Client: My minibinder covers a surface of helices, strands and loops on a bacterial SCP orthologue domain-containing protein from Rothia.

The target is: MSVRRRVSEADGAAAFAQVRQVFDTVLSGEKPLISAENRDDIEQSFARLPRSARATAVRYALEELATLAPGNSVEVRVPPYGVTQCIAGPRHTRGTPPSVVETNGFIWCALAAGALTWDDASASGLLTASGERSNLSRYFPLF

The starting binder is: GMSYEEFLEKAKEILYDYVKKYGLDPNYSPDDLFDDIIYMVTYYYPQYENDEELKKKVKKELLKFLKVIINQ

Modelled complex:
């Protein structure tokens, strides 16, 4: 299997289960997703999770995406926790990333869990995506 | 070129100097910072052919990383 997996399945699943509990009211509700009205409250609940759980969950999701869509054409950055490459395509030239996606850990976990759609996050400025292959909506939710 | 361990030590030096100058977010422990830096350095180390390009890329990403943990 891929040497690129650094988060064990057990650690990743346990951390992401804690993250999913933050989103339970949104995911189990009739039709609410994260919106401008509820985002701050949910983000505060995310911030109260242990740091190790947040970091592990972010990395687990990054590594899942890289497994589902392997490649070097898009770099996904989630500071301060991690970064990965994904999506098949031409190798970028030395020192020049071809396409970039960037967001924070809260938004990243929300996308991975399905509590926020890619289209809403992009339209609301909650993630930035540049370059031709940077629309990753078809891979979400990851879990 | 630079070994992984030499590269990691340089990344730690940049981090220590920056934290010493600006202070760390009180909700953020030094162990958390080491964990984050190891993850980022392990991603970047195998991707670049020479030390100068690698140094520039890692320095740029570390500065973005540090801004996030100071402004929180």
């Amino acid at each position: 299997m891929s040497v690129r997996r650094r988060v064990s399945e057990a650690d990743g699943a346990a951390a992401f289960a804690q993250v999913r509990q933050v989103f339970d009211t949104v995911l189990s509700g009739e039709k609410p997703l994260i919106s401008a009205e509820n985002r701050d409250d949910i983000e505060q609940s995310f911030a109260r999770l242990p740091r190790s759980a947040r970091a592990t969950a972010v990395r687990y999701a990054l590594e899942e995406l890289a497994t589902l869509a392997p490649g070097n054409s898009v770099e996904v950055r989630v500071p301060p926790y991690g970064v990965t490459q994904c999506i098949a395509g031409p190798r970028h030239t030395r020192g020049t990333p071809p396409s970039v996606v960037e967001t924070n850990g809260f938004i990243w976990c929300a996308l991975a869990a399905g509590a926020l759609t890619w289209d809403d996050a992009s339209a609301s400025g909650l993630l930035t995506a540049s370059g031709e292959r940077s629309n990753l909506s078809r891979y979400f939710p990851l879990f | 070129g630079m070994s992984y361990e030499e590269f990691l030590e340089k990344a730690k030096e940049i981090l220590y100097d920056y934290v010493k100058k600006y202070g760390l977010d009180p909700n953020y422990s030094p162990d958390d910072l080491f964990d984050d830096i190891i993850y980022m350095v392990t991603y970047y180390y195998p991707q670049y052919e020479n030390d100068e390009e690698l140094k520039k890329k890692v320095k740029k990403e570390l500065l973005k990383f540090l801004k996030v943990i100071i402004n929180q």

Consultant: The binder's second helix lies across target R6, R51, R59 and the stretch from P80 to Q85. All structures and binding outcomes here are computed, not measured. Each variant is compared with the template, the best design so far. Substituted residues are the binder's, and the partners they touch are the target's.

Client: Take D to E at position 32, Y to H at 39 and T to E at 42. D32 touches R51, Y39 touches R59 and G82 and hydrogen-bonds to R6 and E63, and T42 hydrogen-bonds to R6. Is binding diminished?

Consultant: No, predicted binding is greatly enhanced, and this becomes the template. The binder shifts: E32 still touches R51, H39 hydrogen-bonds to R59, and E42 forms a salt bridge with R6, which binder E49 also reaches. Charge pairing may help, but no substitution is isolated.

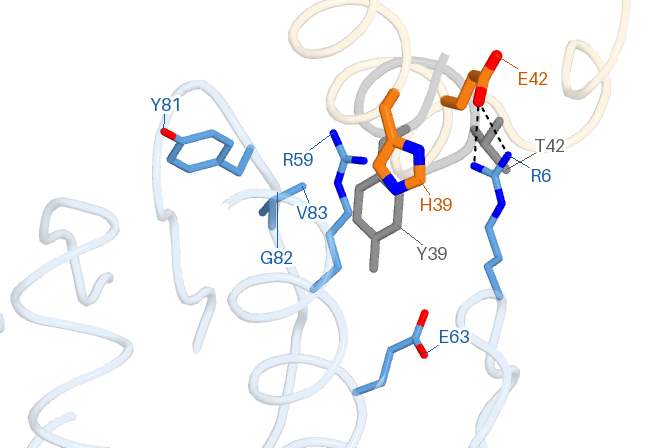
Y to H at 39 and T to E at 42 near target R6, R59 and E63, with old side chains gray, new ones orange and target residues blue. Throughout, dashed lines are the polar contacts of just the one model drawn; the text follows the consensus of the predictions, so the two can differ.

Client: Is binding enhanced by D to E at position 36 and E to K at 42? D36 pairs with R51 and R59, and E42 with R6.

Consultant: No, it is predicted to fall sharply. E36 keeps the salt bridge to R59 only, and K42 just grazes R4 and R6. A longer acid may fit poorly, and arginines probably repel lysine.

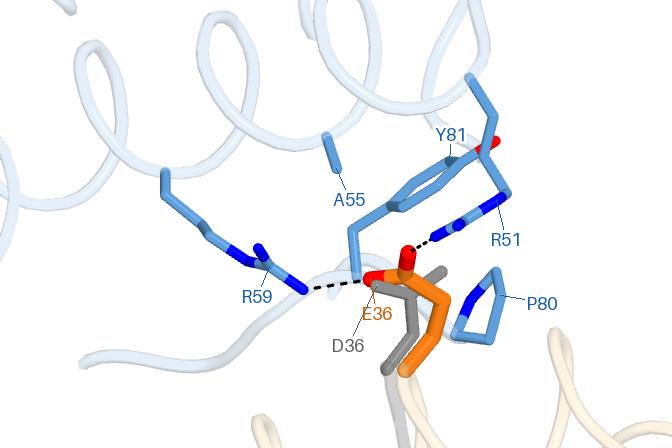
D to E at 36, with target R51, R59 and P80.

Client: I might order Y to R at position 22 with E to T at 42. Y22 rests on N104, and E42 pairs with R6. Better or worse?

Consultant: Neither, the prediction is about the same, so the template stays. R22 still touches N104, and T42 hydrogen-bonds to R6, suggesting that a neutral polar contact can replace the salt bridge.

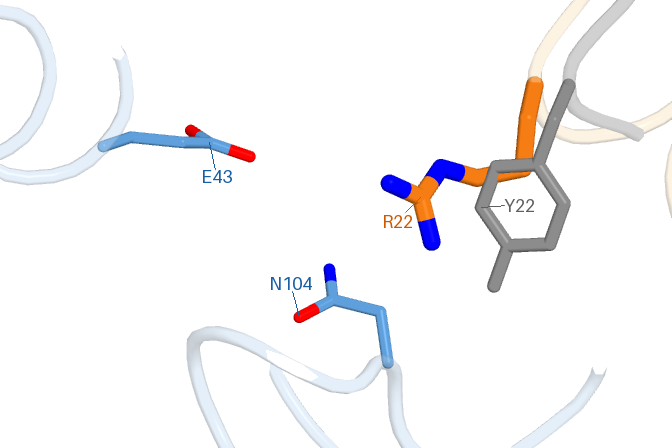
Y to R at 22, with target E43 and N104.

Client: Does affinity improve with E to D at position 32, L to K at 33 and H to E at 39? E32 touches R51, L33 touches P80, and H39 touches R6 and R59.

Consultant: No, predicted affinity is far poorer. E39 pairs with R51 and R59, but D32 and K33 have no lasting contacts, the binder shifts, and its E42 loses the bridge to R6. The new pairing may pull the helix out of place.

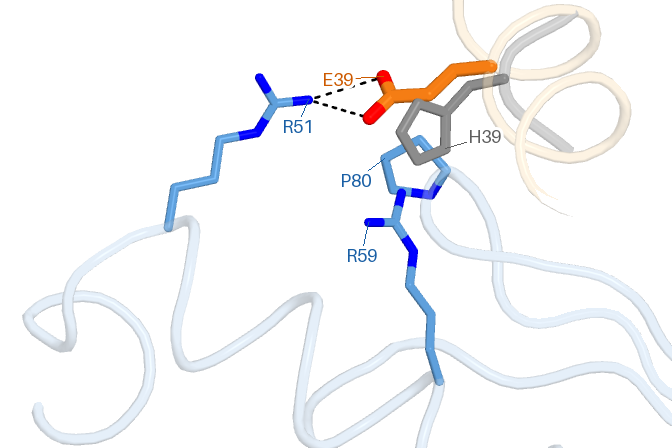
H to E at 39 near target R51 and R59, with the old binder overlaid on the new pose.

Client: Is Y to K at position 4 with H to Y at 39 affinity-enhancing or affinity-reducing? Y4 has no stable partner, while H39 touches R6 and hydrogen-bonds to R59.

Consultant: It is expected to be enhancing, and becomes the template. Y39 lies against R6 and R59, and binder Y22 gains P79 and a hydrogen bond to E102. K4 has no partner either, so the larger ring is a plausible but unproven cause.

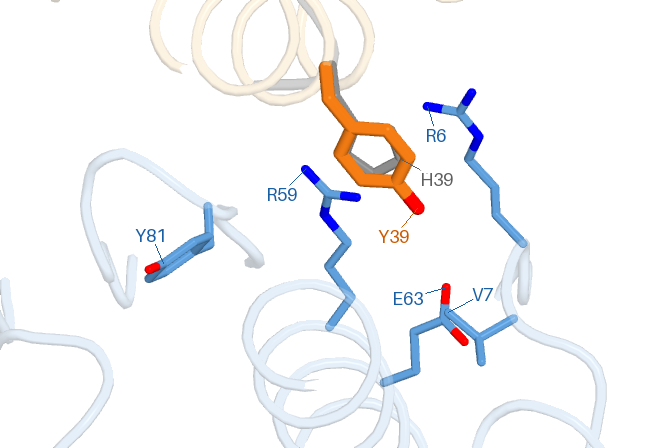
H to Y at 39, with target R6 and R59.

Client: Is binding diminished by Y to F at position 28, I to F at 37 and Y to H at 39? Y28 rests on P80, I37 grazes it, and Y39 touches R6 and R59.

Consultant: No, modelled binding is about level, and the template stays. F28 leaves P80, F37 settles against it, and H39 hydrogen-bonds to R59. Gains and losses may cancel.

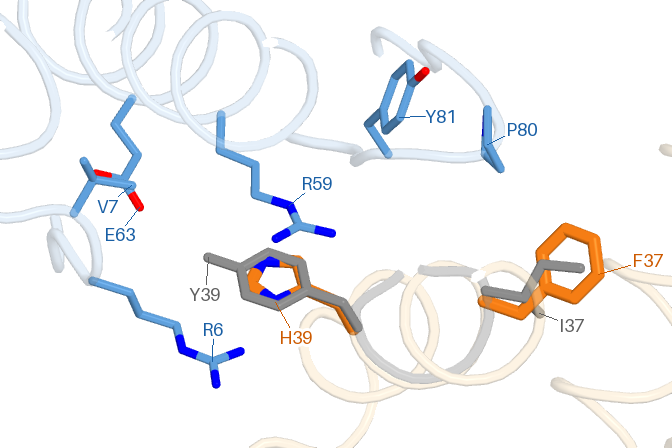
Y to H at 39 and I to F at 37, with target R6, R59 and P80.

Client: Is binding enhanced by Y to M at position 22, I to T at 37 and E to V at 42? Y22 contacts P79 and E102, I37 grazes P80, and E42 pairs with R6.

Consultant: No, predicted binding is diminished. The new side chains only brush the target, and binder E49 stops resting against R6. Valine's inability to hydrogen-bond with that arginine may contribute.

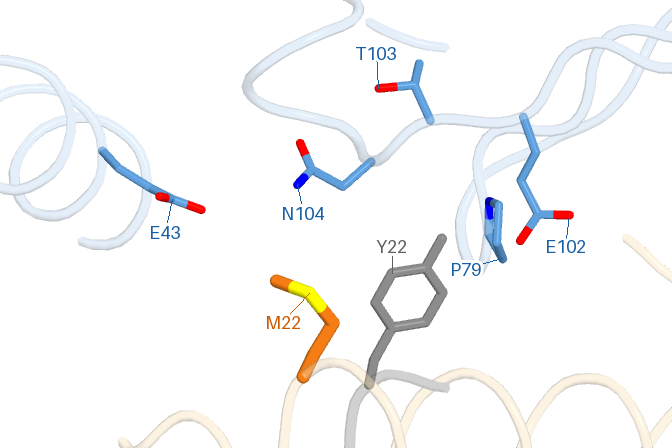
Y to M at 22, with target P79, E102 and N104.

Client: What about ordering D to R at position 17 with Y to N at 22? D17 has no regular partner, and Y22 contacts P79 and E102. Better or worse?

Consultant: Neither, by prediction, so the template stands. N22 disengages, while R17 takes over binder K21's salt bridge to E102, close to target R77. The exchange may roughly balance.

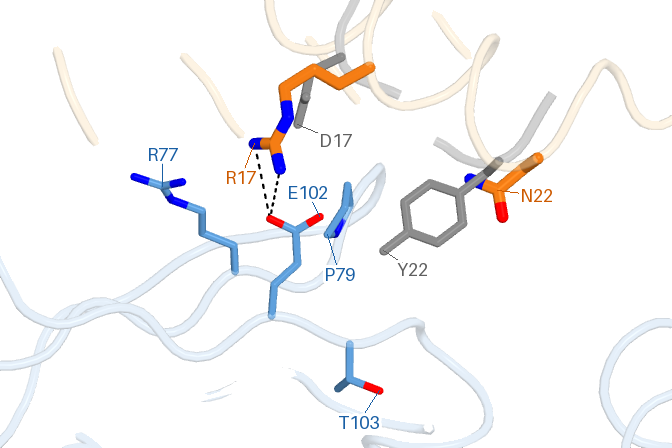
Y to N at 22 and D to R at 17, with target R77, P79 and E102.

Client: Do L to A at position 33 and E to K at 49 give better affinity? L33 rests on P80, and E49 pairs with R4 and R6.

Consultant: No, computed affinity is poorer. A33 falls short of P80, and K49 puts a positive charge beside R6. Lost packing and repulsion could both matter.

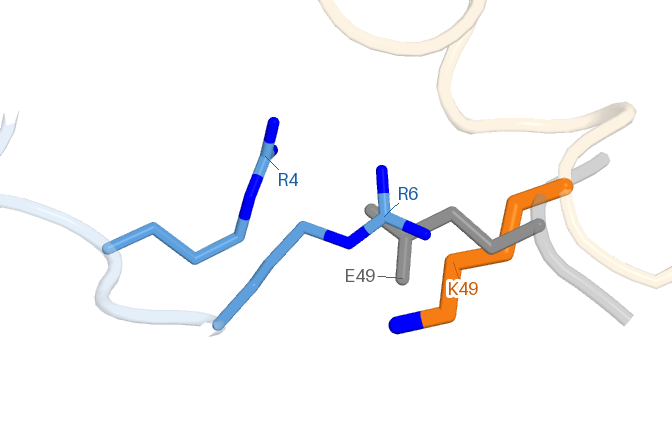
E to K at 49, with target R4 and R6.

Client: Consider D to L at position 36, M to T at 40 and Y to T at 43. D36 bridges R51 and R59, M40 spans P79 to V83, and Y43 covers V83 to Q85. Enhancing or reducing?

Consultant: Expected to be reducing. L36 touches P80 and Y81 but loses the salt bridges. T40 hydrogen-bonds to the target backbone yet covers less, and T43 keeps only V83. Those bonds apparently cannot repay the losses.

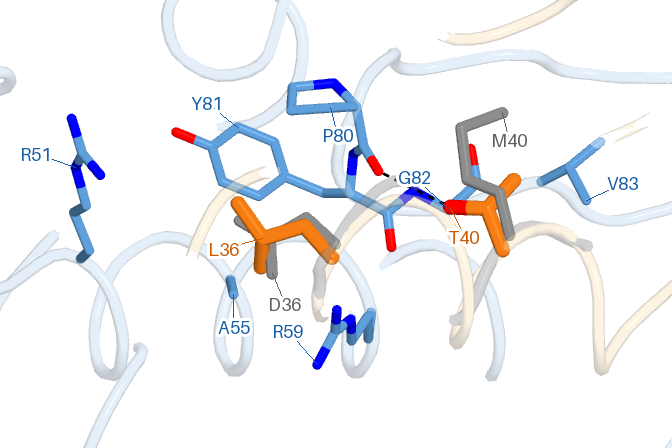
M to T at 40 and D to L at 36, with target R51, R59 and P80 to V83.

Client: Is binding diminished by Y to V at position 18, Y to W at 39 and Y to K at 44? Y18 touches P79 and P80, Y39 touches R6 and R59, and Y44 touches V83 and hydrogen-bonds to E75.

Consultant: Yes, predicted binding is diminished. W39 keeps both arginines, but V18 retains only P80 and K44 disengages, so losing the rings at 18 and 44 seems the likelier cause.

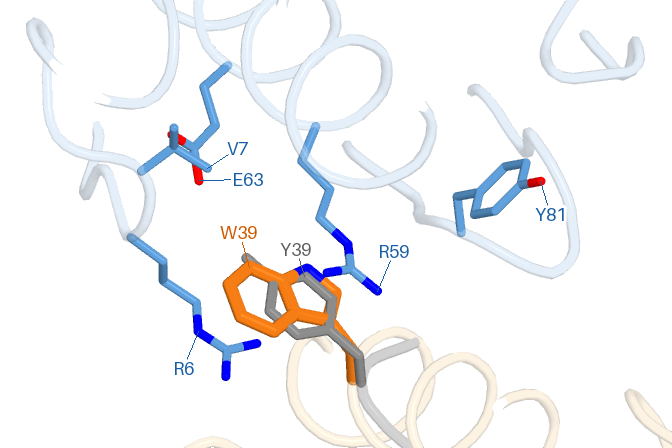
Y to W at 39, with target R6 and R59.

Client: Is binding enhanced by L to R at position 33 and E to R at 49? L33 meets P80, while E49 bridges R4 and R6.

Consultant: No, modelled binding weakens. R33 loses P80, and R49 lies against the like-charged R6. That contact seems a poor replacement for salt bridges and nonpolar packing.

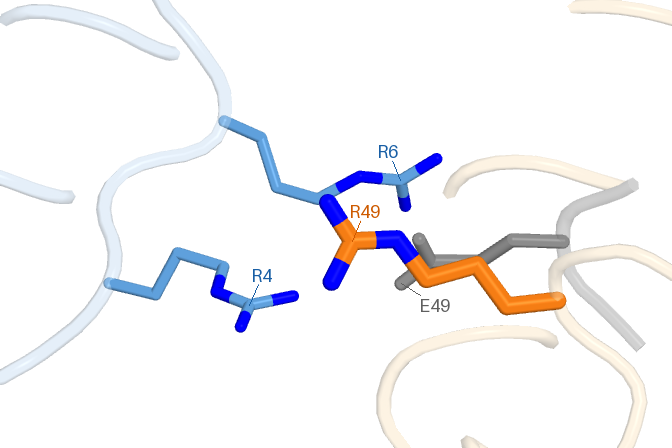
E to R at 49, with target R4 and R6.

Client: Suppose I order K to N at position 21 with Y to E at 22. Both old residues bond to E102, and Y22 also touches P79. Better or worse?

Consultant: About the same in the prediction, leaving the template unchanged. N21 loses contact and E22 only brushes N104, which suggests the bonds to target E102 are dispensable.

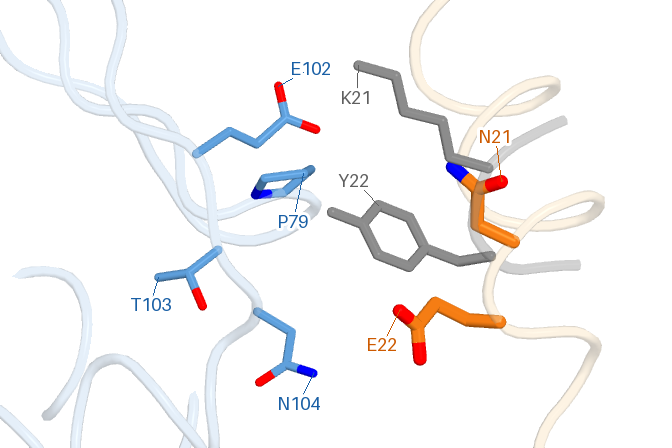
Y to E at 22 and K to N at 21, with target P79, E102 and N104.

Client: Do Y to F at position 43 and Y to P at 44 give better affinity? Both tyrosines touch V83; Y43 hydrogen-bonds to the Q85 backbone, and Y44 to E75.

Consultant: No, predicted affinity is poorer. F43 still covers V83 to Q85 but lacks the hydrogen bond, and P44 loses contact. Proline may also distort the helix.

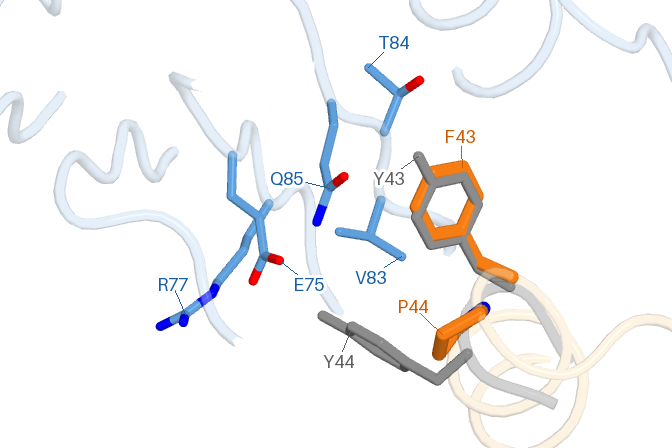
Y to F at 43 and Y to P at 44, with target E75, V83 and Q85.

Client: Take Y to N at position 18, K to N at 21 and P to D at 46. Y18 covers P79 and P80, K21 pairs with E102, and P46 grazes R4. Enhancing or reducing?

Consultant: Expected to be strongly reducing. N18 keeps only P80, N21 and D46 lack partners, and binder D36 slips off P80 and Y81. Since N21 is tolerated in another variant, I suspect position 18 or 46.

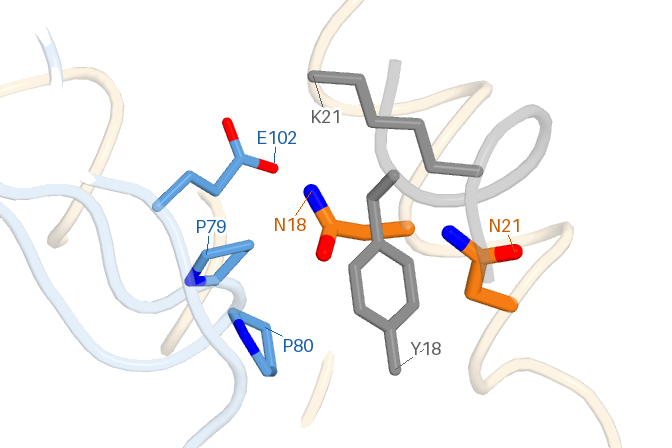
Y to N at 18 and K to N at 21, with target P79, P80 and E102.

Client: Is binding diminished by L to D at position 33 and D to E at 36? L33 touches P80, and D36 bridges R51 and R59.

Consultant: Yes, computed binding is diminished, although E36 keeps both bridges and D33 adds one to R51. Nonpolar cover for target P80 may be worth more, or the longer acid may fit less well.

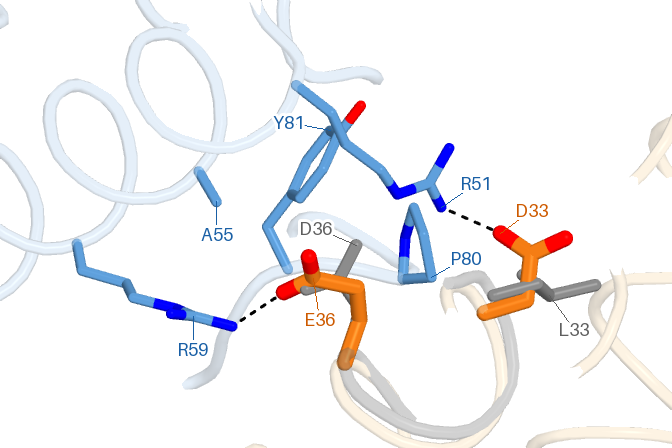
D to E at 36 and L to D at 33, with target R51, R59 and P80.

Client: Is binding enhanced by D to N at position 35, Y to L at 43 and E to R at 49? D35 grazes R51, Y43 covers V83 to Q85, and E49 pairs with R4 and R6.

Consultant: No, it is predicted to drop. N35 has no lasting contact, L43 reaches only G82 and V83, and R49 sits against R6. Repulsion and reduced strand coverage are both plausible causes.

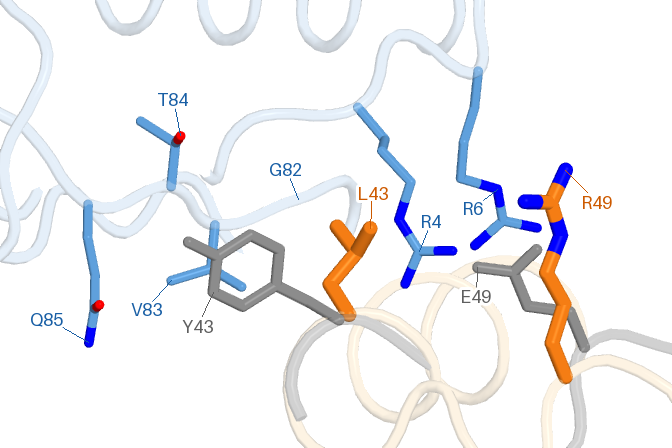
Y to L at 43 and E to R at 49, with target R4, R6 and G82 to Q85.

Client: I'm weighing an order for I to Y at position 37, Y to L at 39 and E to L at 42. I37 grazes P80, Y39 touches R6 and R59, and E42 pairs with R6. Better or worse?

Consultant: Far worse, by prediction. Y37 only brushes P80, L39 scarcely reaches R59, and L42 loses contact. Leucines probably suit these arginines poorly, offering neither an aromatic face nor a polar group.

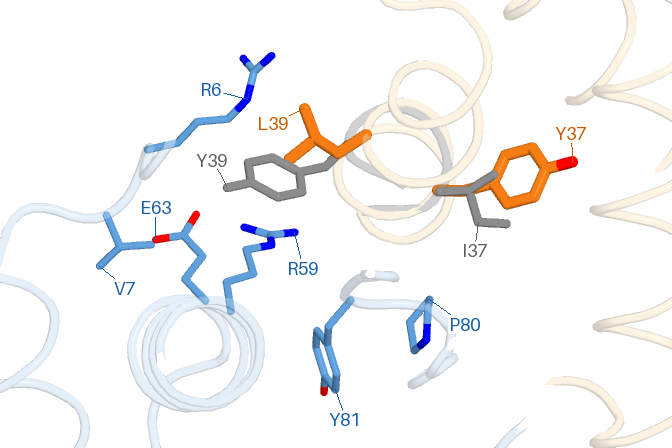
Y to L at 39 and I to Y at 37, with target R6, R59 and P80.

Client: Which design comes out best?

Consultant: The current template, carrying Y to K at position 4, D to E at 32 and T to E at 42, with Y39 restored. It is predicted to bind far better than the start, and its interface is modelled with confidence.

Its sequence is: GMSKEEFLEKAKEILYDYVKKYGLDPNYSPDELFDDIIYMVEYYYPQYENDEELKKKVKKELLKFLKVIINQ

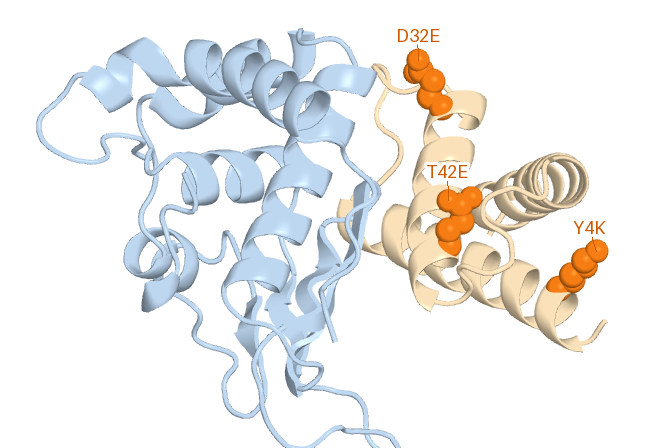
The final complex, with the target pale blue, the binder pale orange and side chains that differ from the start as orange spheres.

Client: What does this target want from a binder?

Consultant: Substitutions come in groups here, so individual roles are inferred. The predictions favor acids facing the target's arginines: aspartate at 36 for R51 and R59, glutamate at 49 for R4 and R6, and glutamate, or a hydrogen-bonding threonine, at 42 for R6. They also favor a ring at 39, probably tyrosine, against R6 and R59.

Binder Y18, L33 and M40 supply nonpolar cover around target P79 and P80, while binder Y43 and Y44 bring rings and hydrogen bonds to the target's strands. Positions 21 and 22 appear tolerant. The predictions argue against positive charge at 42 or 49, aliphatic residues at 42, charged or tiny residues at 33, lengthening the acid at 36, and removing the rings at 18, 39, 43 or 44.